An asparagine on one of the target's helices sits in the middle of this binding site, offering an amide that can both donate and accept hydrogen bonds. The target is a putative transcriptional regulator from Armatimonas, possibly just one domain of it, and the binder is a helical miniprotein of 93 residues. Every structure and outcome here is computed, and none is measured in the laboratory.

Target sequence: MQSTEKLSRRERQFMDIIWERGQASVAEVLEALPDPPGYNTVRALLGVLERKGHLTHTEEDGRYVYLPVAPAHAVAKTALERVVTTFFGGSIERTVMTLLQSRERHLSDDELTRLSALIAEAKESEKAP

Starting binder: SSISESVVEEVYEKLERLEAKAEKMLEEGPKSEEEGEEQAEGFDAKYDAIKAIIEAEARRTGDLAMAKELLEALDRVGAKGVAAIQKNIEKFN

Structure prediction before any mutation:
């Protein structure tokens, strides 16, 4: 489970580099930083980010290559956005209609109540300046 | 050609001193985030200097087997420094 702790400024810098590039080794992070700390400092911070659940690594040619660990809900959100775009023309309404009409899925009274509250909350957000 | 015994001895003496520095950094952690950053910078500077000696001698002599052994020893000492730096980051983070 990925940590919900705030990232420090330096940690965010590292995460931004790795997200932008898709992956990075210690040396590649070092090269991308505008005012880099030393090699072992970069190693140390990448290890901290991995322990916090923000990164994982693979090994290529005897060196670690770090990759971002997407939080589970972000991965699900991205996959859902692709489905909505690809099959429903970007229409959230049509997507929801299809889900609600599915014979394999029934919403409980509690789920319906929670969905109604979410819809109400979304309407209020659309009215805010 | 091969990396001379005197260069190998010099490298191991420098590695021993760097290892002692890493152990001291772990034991006597910094009093502030700024002091921790200075300790990390000093450690990395010494690490880089040793690496440069090994790489220059490897290039001069072609002795890749001894260079690999020395770089592996350097990596092990580096890992101890990483542990100390990580502890500092987590303390002030």
């Amino acid at each position: 489970m990925q940590s919900t702790e705030k990232l420090s400024r330096r940690e965010r810098q590292f995460m931004d580099i790795i997200w932008e590039r898709g992956q990075a080794s210690v040396a590649e992070v070092l090269e991308a930083l505008p005012d880099p700390p030393g090699y072992n400092t970069v190693r140390a911070l990448l290890g901290v980010l991995e322990r916090k659940g923000h990164l994982t690594h693979t090994e290529e040619d005897g060196r670690y290559v770090y990759l971002p660990v997407a939080p589970a809900h972000a991965v699900a959100k991205t996959a859902l956005e692709r489905v909505v775009t690809t099959f429903f023309g970007g229409s959230i309404e049509r997507t929801v209609m299809t889900l609600l009409q599915s014979r394999e899925r029934h919403l409980s009274d509690d789920e319906l109540t929670r969905l109604s509250a979410l819809i109400a909350e979304a309407k209020e957000s659309e009215k805010a300046p | 050609s091969s990396i001379s015994e005197s260069v190998v001895e010099e490298v191991y003496e420098k590695l021993e001193r760097l290892e002692a520095k890493a152990e001291k950094m772990l034991e006597e952690g910094p009093k502030s985030e700024e002091e921790g950053e200075e300790q990390a910078e000093g450690f990395d500077a010494k690490y880089d200097a040793i690496k440069a000696i090994i790489e220059a001698e490897a290039r001069r002599t072609g002795d890749l087997a001894m260079a690999k052994e020395l770089l592996e020893a350097l990596d092990r000492v580096g890992a101890k420094g990483v542990a100390a730096i990580q502890k500092n980051i987590e303390k002030f983070n």

The binder's second helix brings Phe43, Asp44 and Tyr47 against that asparagine, target Asn40. Its third helix runs from target Arg43 past Ala44 and Val48 to Arg51. Each variant carries one binder substitution and is compared with the working design, the best so far.

## Variant 1: Asp44Trp

The Asp44Trp variant is predicted to perform far worse than the starting design. Asp44, in the second helix, packs against target Gly38 and Asn40 and hydrogen-bonds to the backbone and side chains of target Asn40 and Thr41. A small carboxylate suits such closely spaced donors. Tryptophan probably cannot fit or replace these bonds, and no reliable binding arrangement emerges.

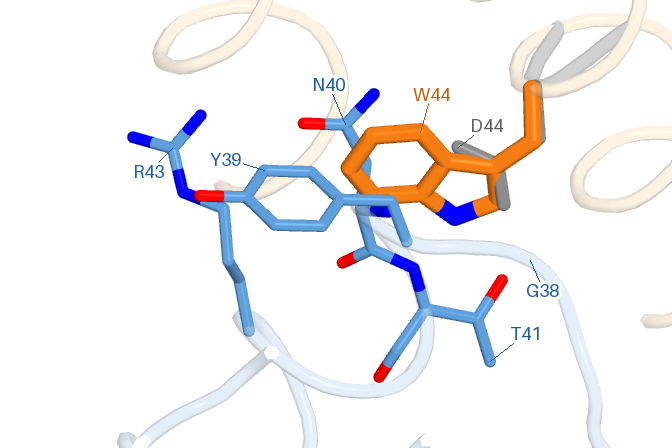
Asp44Trp laid onto the earlier pose near target Gly38, Asn40 and Thr41, with the old side chain gray, the new one orange and target residues blue. Each close-up shows one of several predicted models, with close polar atoms joined by dashes; the text follows the consensus of the predictions, so the two can differ.

## Variant 2: Gln86Ala

Gln86Ala is expected to make a much poorer binder. Gln86, in the third helix, lies against target Ala44 and Val48 and hydrogen-bonds to the Ala44 backbone and to Arg51. Alanine has neither the reach nor the amide for this, which may be why the variant cannot be placed with confidence.

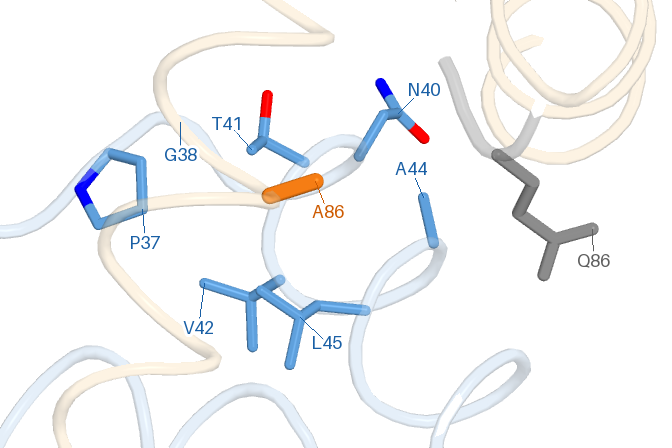
Gln86Ala laid onto the earlier pose, with target residues including Asn40, Thr41, Ala44 and Leu45.

## Variant 3: Arg17Lys

With Arg17Lys in place, the binder roughly matches the working design in the prediction. The substitution conserves a positive charge in the first helix, and neither side chain makes lasting contact with the target. Arg17 stays.

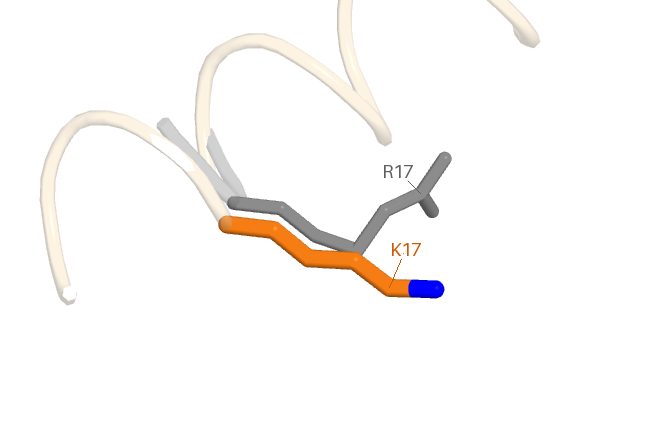
Arg17Lys, with no target residue near enough to draw.

## Variant 4: Ala56Ser

Under Ala56Ser, the modelled interface becomes neither stronger nor weaker. Serine adds a hydroxyl to the second helix, but like alanine it has no steady partner on the target. Ala56 stays.

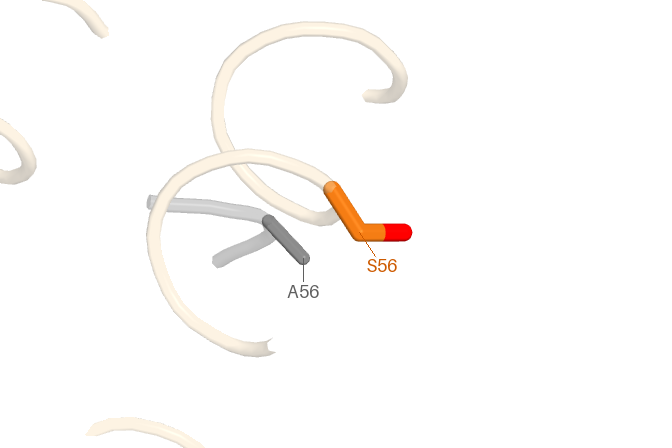
Ala56Ser, with no target residue in range.

## Variant 5: Glu5Pro

After Glu5Pro, the binder is predicted to bind more tightly. Neither residue engages the target, so contacts do not explain the gain. Proline is often comfortable at the start of a helix and might steady the first helix here, but that is conjecture. Pro5 joins the working design.

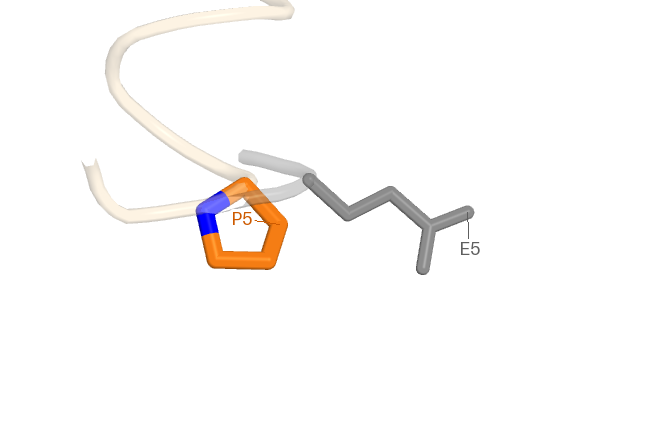
Glu5Pro, too far from the target for any of its residues to appear.

## Variant 6: Ala56Ser

Now combined with Pro5, Ala56Ser is computed to perform on par with the working design. Both side chains again stay out of steady contact with the target, and alanine is retained.

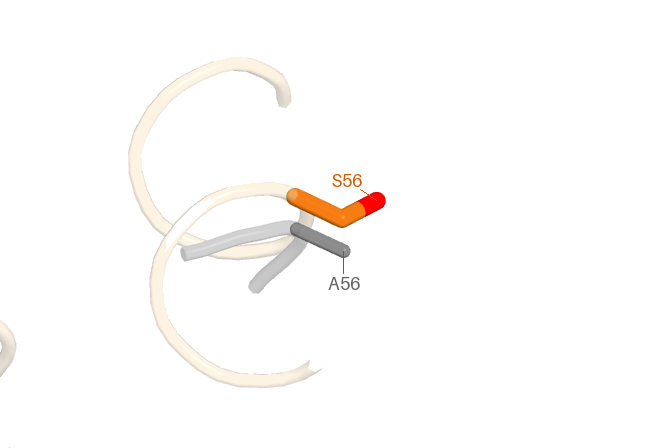
Ala56Ser, again with no target residue close enough to show.

## Variant 7: Gln86Ala

Relative to the working design with Pro5, Gln86Ala makes a far poorer binder in the prediction. Here Gln86 packs against target Ala44 and Val48 and bonds to the Ala44 backbone, but not to Arg51. The alanine variant still has no dependable pose, suggesting that glutamine's value goes beyond the arginine bond.

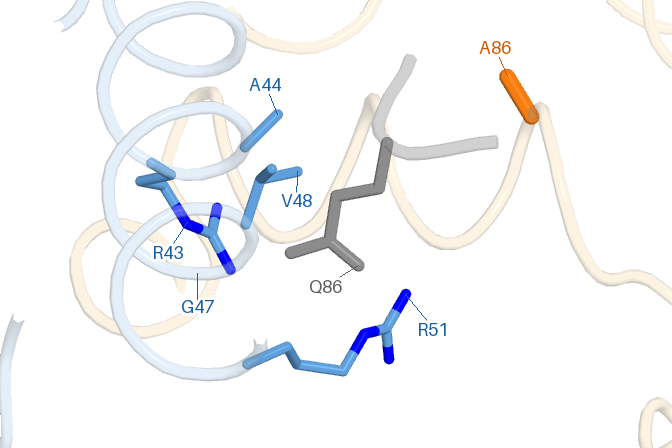
Gln86Ala laid onto the earlier pose, near target Ala44, Gly47, Val48 and Arg51.

## Variant 8: Pro30Ala

With Pro30Ala in place, the binder is predicted to outperform the working design. This loop position makes no sustained target contact as either residue. Elsewhere, binder Gln86 regains its hydrogen bond to target Arg51. A more flexible loop might let the helices settle differently, though the contacts do not establish the cause. Ala30 is carried forward.

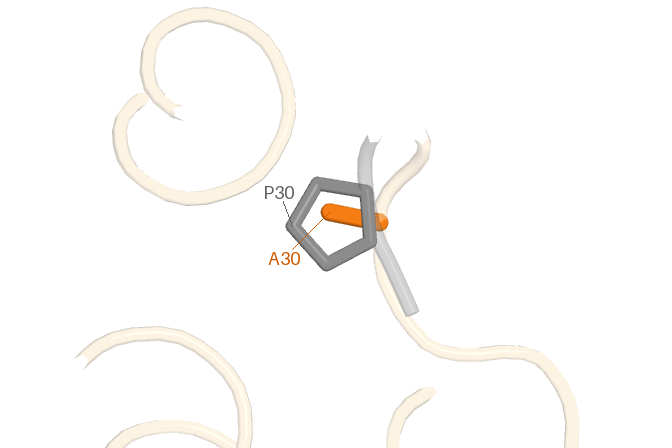
Pro30Ala, with no target residue nearby to draw.

## Variant 9: Val82Ala

Under Val82Ala, the interface is predicted to become much stronger. Valine in the third helix packs against target Asn40, Arg43 and Ala44, and alanine keeps all of these partners. The changes lie elsewhere. The backbone of binder Asp75 gains a hydrogen bond to target Arg43, while binder Gln86 comes against target Gly47 and gives up its bonds to Arg51 and the Ala44 backbone.

The likely explanation is that branched valine holds the helices apart, whereas a methyl group lets them sit closer. Alanine is also the better helix former. Ala82 enters the working design.

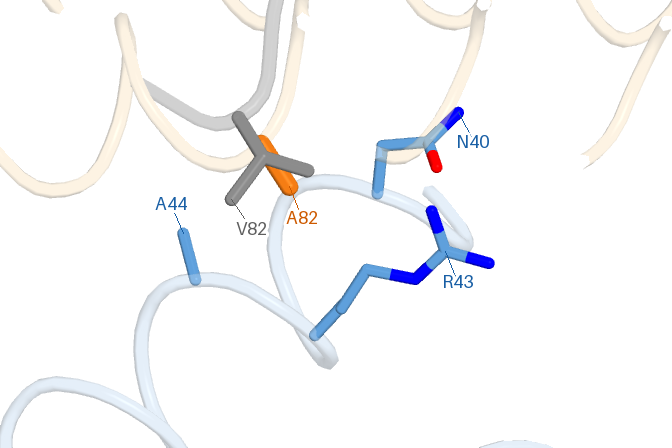
Val82Ala beside target Asn40, Arg43 and Ala44.

## Variant 10: Asp75Lys

After Asp75Lys, the binder is expected to bind far more loosely. Asp75, in the third helix, holds target Arg43 through a salt bridge and a bond from its own backbone. Lysine puts a positive charge beside the arginine, plausibly turning attraction into repulsion, and the binder's placement becomes uncertain. Asp75 stays.

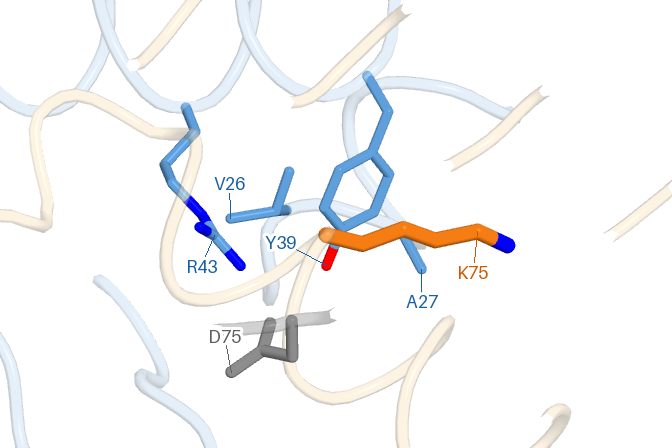
Asp75Lys laid onto the earlier pose, near target Tyr39 and Arg43.

## Variant 11: Asn93Leu

Against the target, the Asn93Leu variant is predicted to perform worse than the working design. Asn93, the binder's last residue, only grazes target Glu11, Val48 and Lys52. Leucine packs against Lys52, but the backbone bond from binder Asp75 to target Arg43 disappears. The new contact may shift the third helix at the expense of its other end, and leucine is not kept.

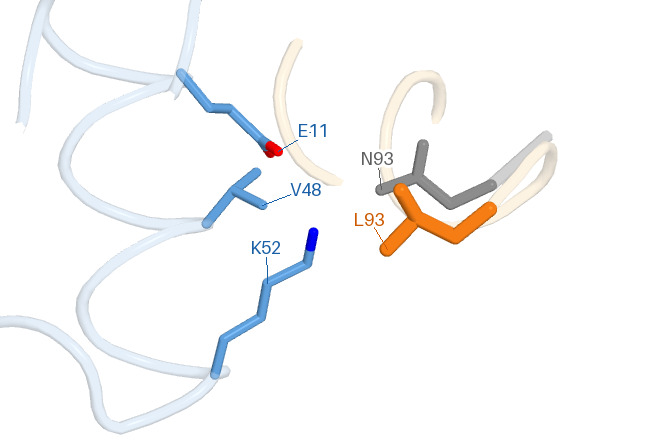
Asn93Leu near target Glu11, Val48 and Lys52.

## Variant 12: Tyr47Arg

Tyr47Arg is computed to make a much poorer binder. The ring of Tyr47, in the second helix, rests against target Tyr39 and Asn40. Arginine replaces that broad aromatic face with a flexible chain and brings positive charge near target Arg43. Either could account for the lack of a trustworthy pose. Tyr47 stays.

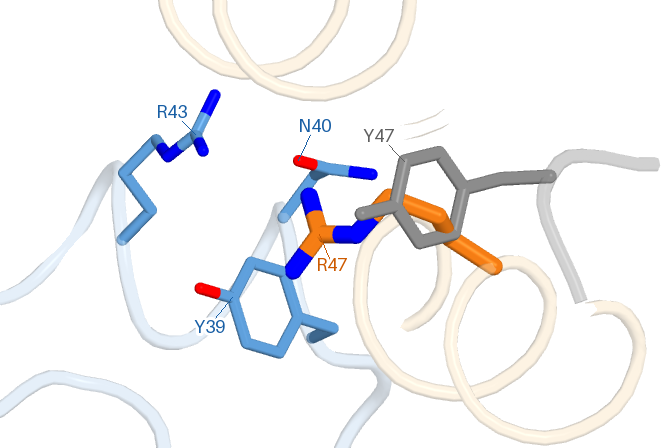
Tyr47Arg laid onto the earlier pose, beside target Tyr39, Asn40 and Arg43.

## Variant 13: Ala40Ile

With Ala40Ile in place, the binder is predicted to underperform the working design by a wide margin. Alanine and isoleucine both just brush target Thr41. However, binder Asp44, one turn along the second helix, loses its packing and hydrogen bonds with target Asn40. The added bulk seems to disturb this neighbor while gaining nothing itself, and alanine is retained.

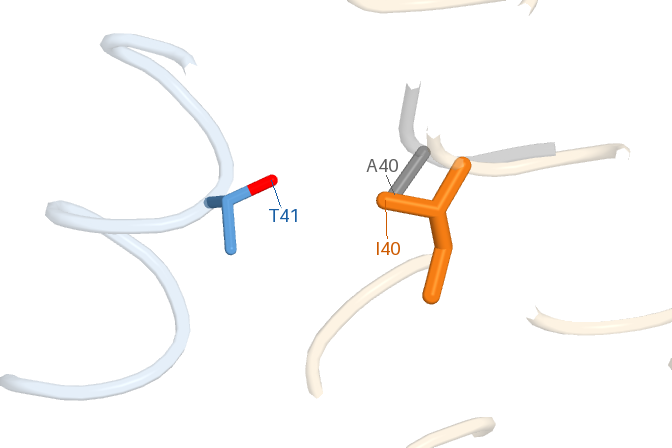
Binder substitution Ala40Ile next to target Thr41.

## Variant 14: Asn93Ser

Under Asn93Ser, the computed interface is about as strong as before. Serine gives up the glancing contacts with target Glu11, Val48 and Lys52, so these appear to contribute little. Alongside the leucine result, this suggests that a modest polar residue suffices at the terminus. Asn93 stays.

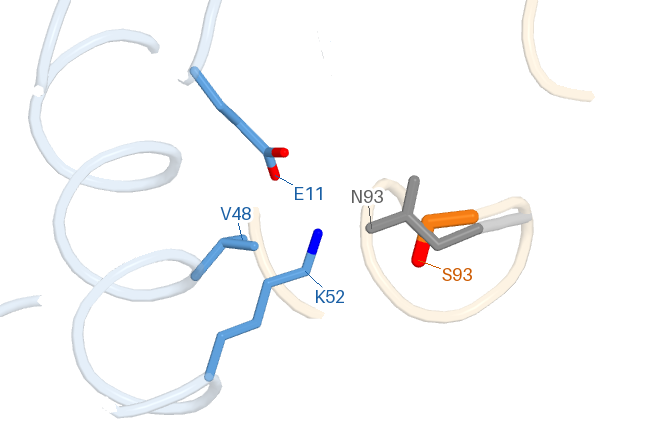
Asn93Ser with target Glu11, Val48 and Lys52.

## Variant 15: Ala79Tyr

After Ala79Tyr, the binder is predicted to bind much more loosely. Ala79, in the third helix, lightly touches target Asn40 and Arg43. With tyrosine, the binder adopts a different pose in which the ring has no steady target contact. The original arrangement probably has no room for it, and Ala79 stays.

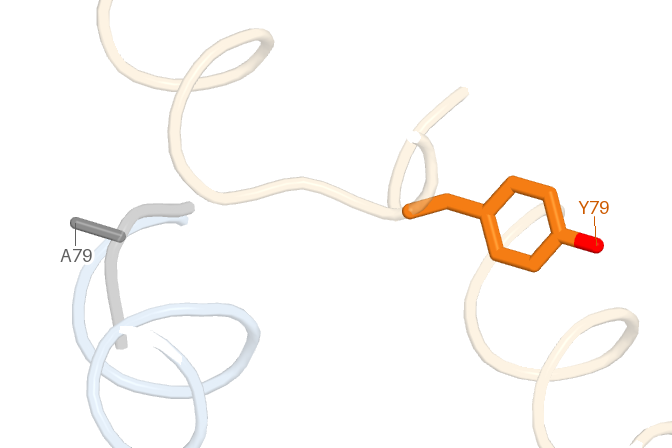
Ala79Tyr with the old binder laid onto the new pose and no target residue close enough to draw.

## Variant 16: Ile85Tyr

The Ile85Tyr variant is expected to perform worse than the working design. Ile85, in the third helix, packs against target Asn40, Thr41 and Ala44. Tyrosine keeps Thr41 and Ala44 but loses Asn40, and binder Glu90 parts from target Val48. A compact aliphatic group apparently fits this surface better than a long, flat ring, so isoleucine remains.

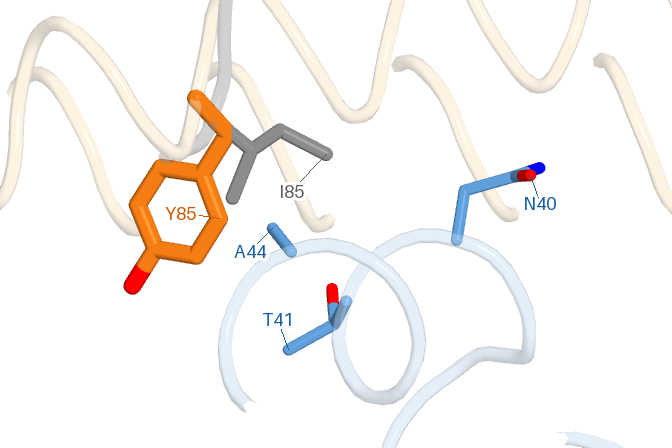
Ile85Tyr beside target Asn40, Thr41 and Ala44.

## Variant 17: Asp75Glu

Relative to the working design, Asp75Glu makes a poorer binder in the prediction. Glutamate preserves the salt bridge and backbone bond to target Arg43, and even adds a hydrogen bond to target Tyr39. The contacts therefore do not explain the decline, though a longer chain may cost more to hold still. Aspartate is kept.

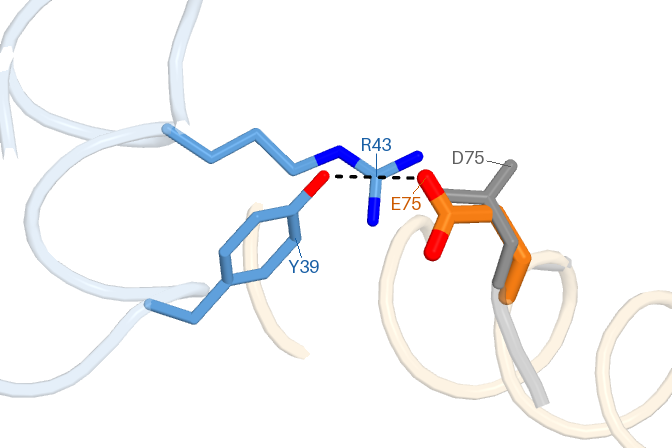
Asp75Glu near target Tyr39 and Arg43.

## Variant 18: Gln86Tyr

With Gln86Tyr in place, the modelled binder falls far short of the working design. Gln86 now lies along target Ala44, Gly47 and Val48 and bonds to the Gly47 backbone. The tyrosine variant yields no convincing pose. Since alanine also fares badly, in earlier designs, this position seems to need a slender side chain with a polar tip. Gln86 stays.

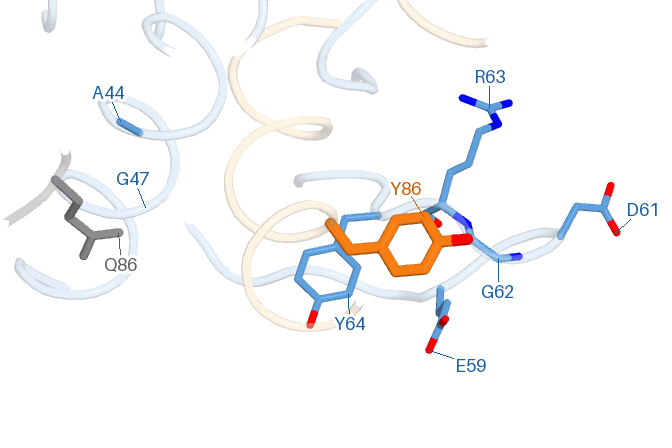
Gln86Tyr laid onto the earlier pose, with target residues including Ala44, Gly47, Arg63 and Tyr64.

## Variant 19: Asp75Tyr

Under Asp75Tyr, the interface is predicted to become weaker. Tyrosine packs against target Tyr39, Arg43 and Arg63, keeps the backbone bond to Arg43 and hydrogen-bonds to it through the side chain too, but the salt bridge is gone. The extra packing apparently does not make up for it. With lysine and glutamate also worse, both negative charge and short length seem to matter, and Asp75 stays.

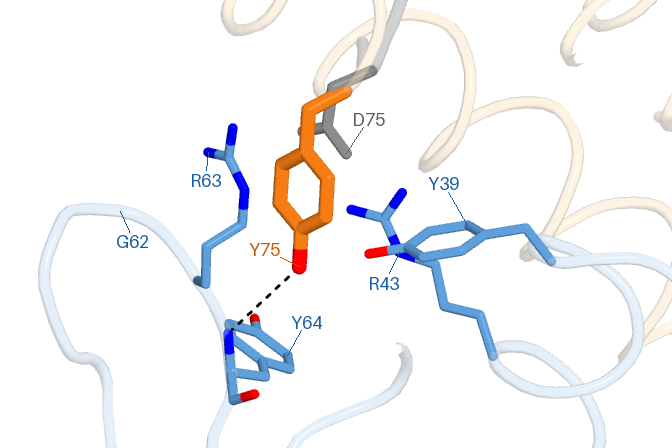
Asp75Tyr among target Tyr39, Arg43, Arg63 and Tyr64.

## What the target asks of a binder

The best design overall is variant 9, which combines Glu5Pro, Pro30Ala and Val82Ala. It is predicted to bind far better than the starting design, and its interface is modelled with confidence.

Final binder: SSISPSVVEEVYEKLERLEAKAEKMLEEGAKSEEEGEEQAEGFDAKYDAIKAIIEAEARRTGDLAMAKELLEALDRVGAKGAAAIQKNIEKFN

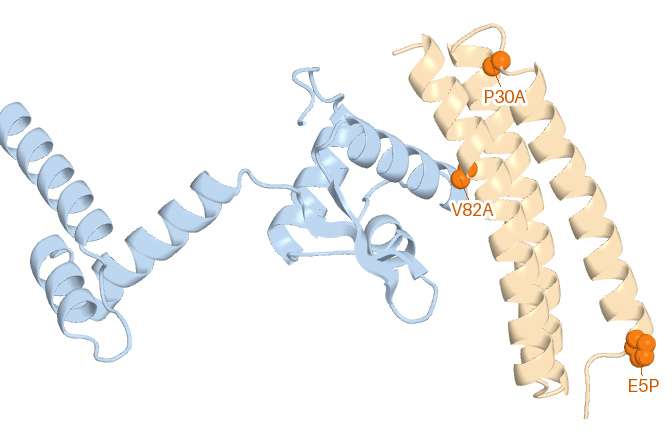
The whole final complex, with the target pale blue, the binder pale orange and the side chains that differ from the start as orange spheres.

The predictions favor a close fit around target Asn40 and Thr41. Binder Asp44 supplies a short hydrogen-bond acceptor, Tyr47 an aromatic face against target Tyr39 and Asn40, and Ile85 compact hydrophobic packing. Binder positions 40, 79 and 82 do best as alanine among the residues tried.

Along the third helix, the predictions favor aspartate at binder position 75 for target Arg43, and glutamine at position 86 to lie along target Ala44, Gly47 and Val48. Binder Phe43 on target Asn40, Ile89 on target Leu45 and Val48, and the salt bridge from binder Glu90 to target Arg51 complete the interface, though none is tested by substitution. Away from the target, Pro5 and Ala30 help for reasons that remain unclear.

The changes to avoid, by these predictions, are added bulk where the helices meet closely, positive charge near target Arg43, shortening binder Gln86 to alanine, and new contacts gained at the cost of existing bonds to target Asn40 or Arg43.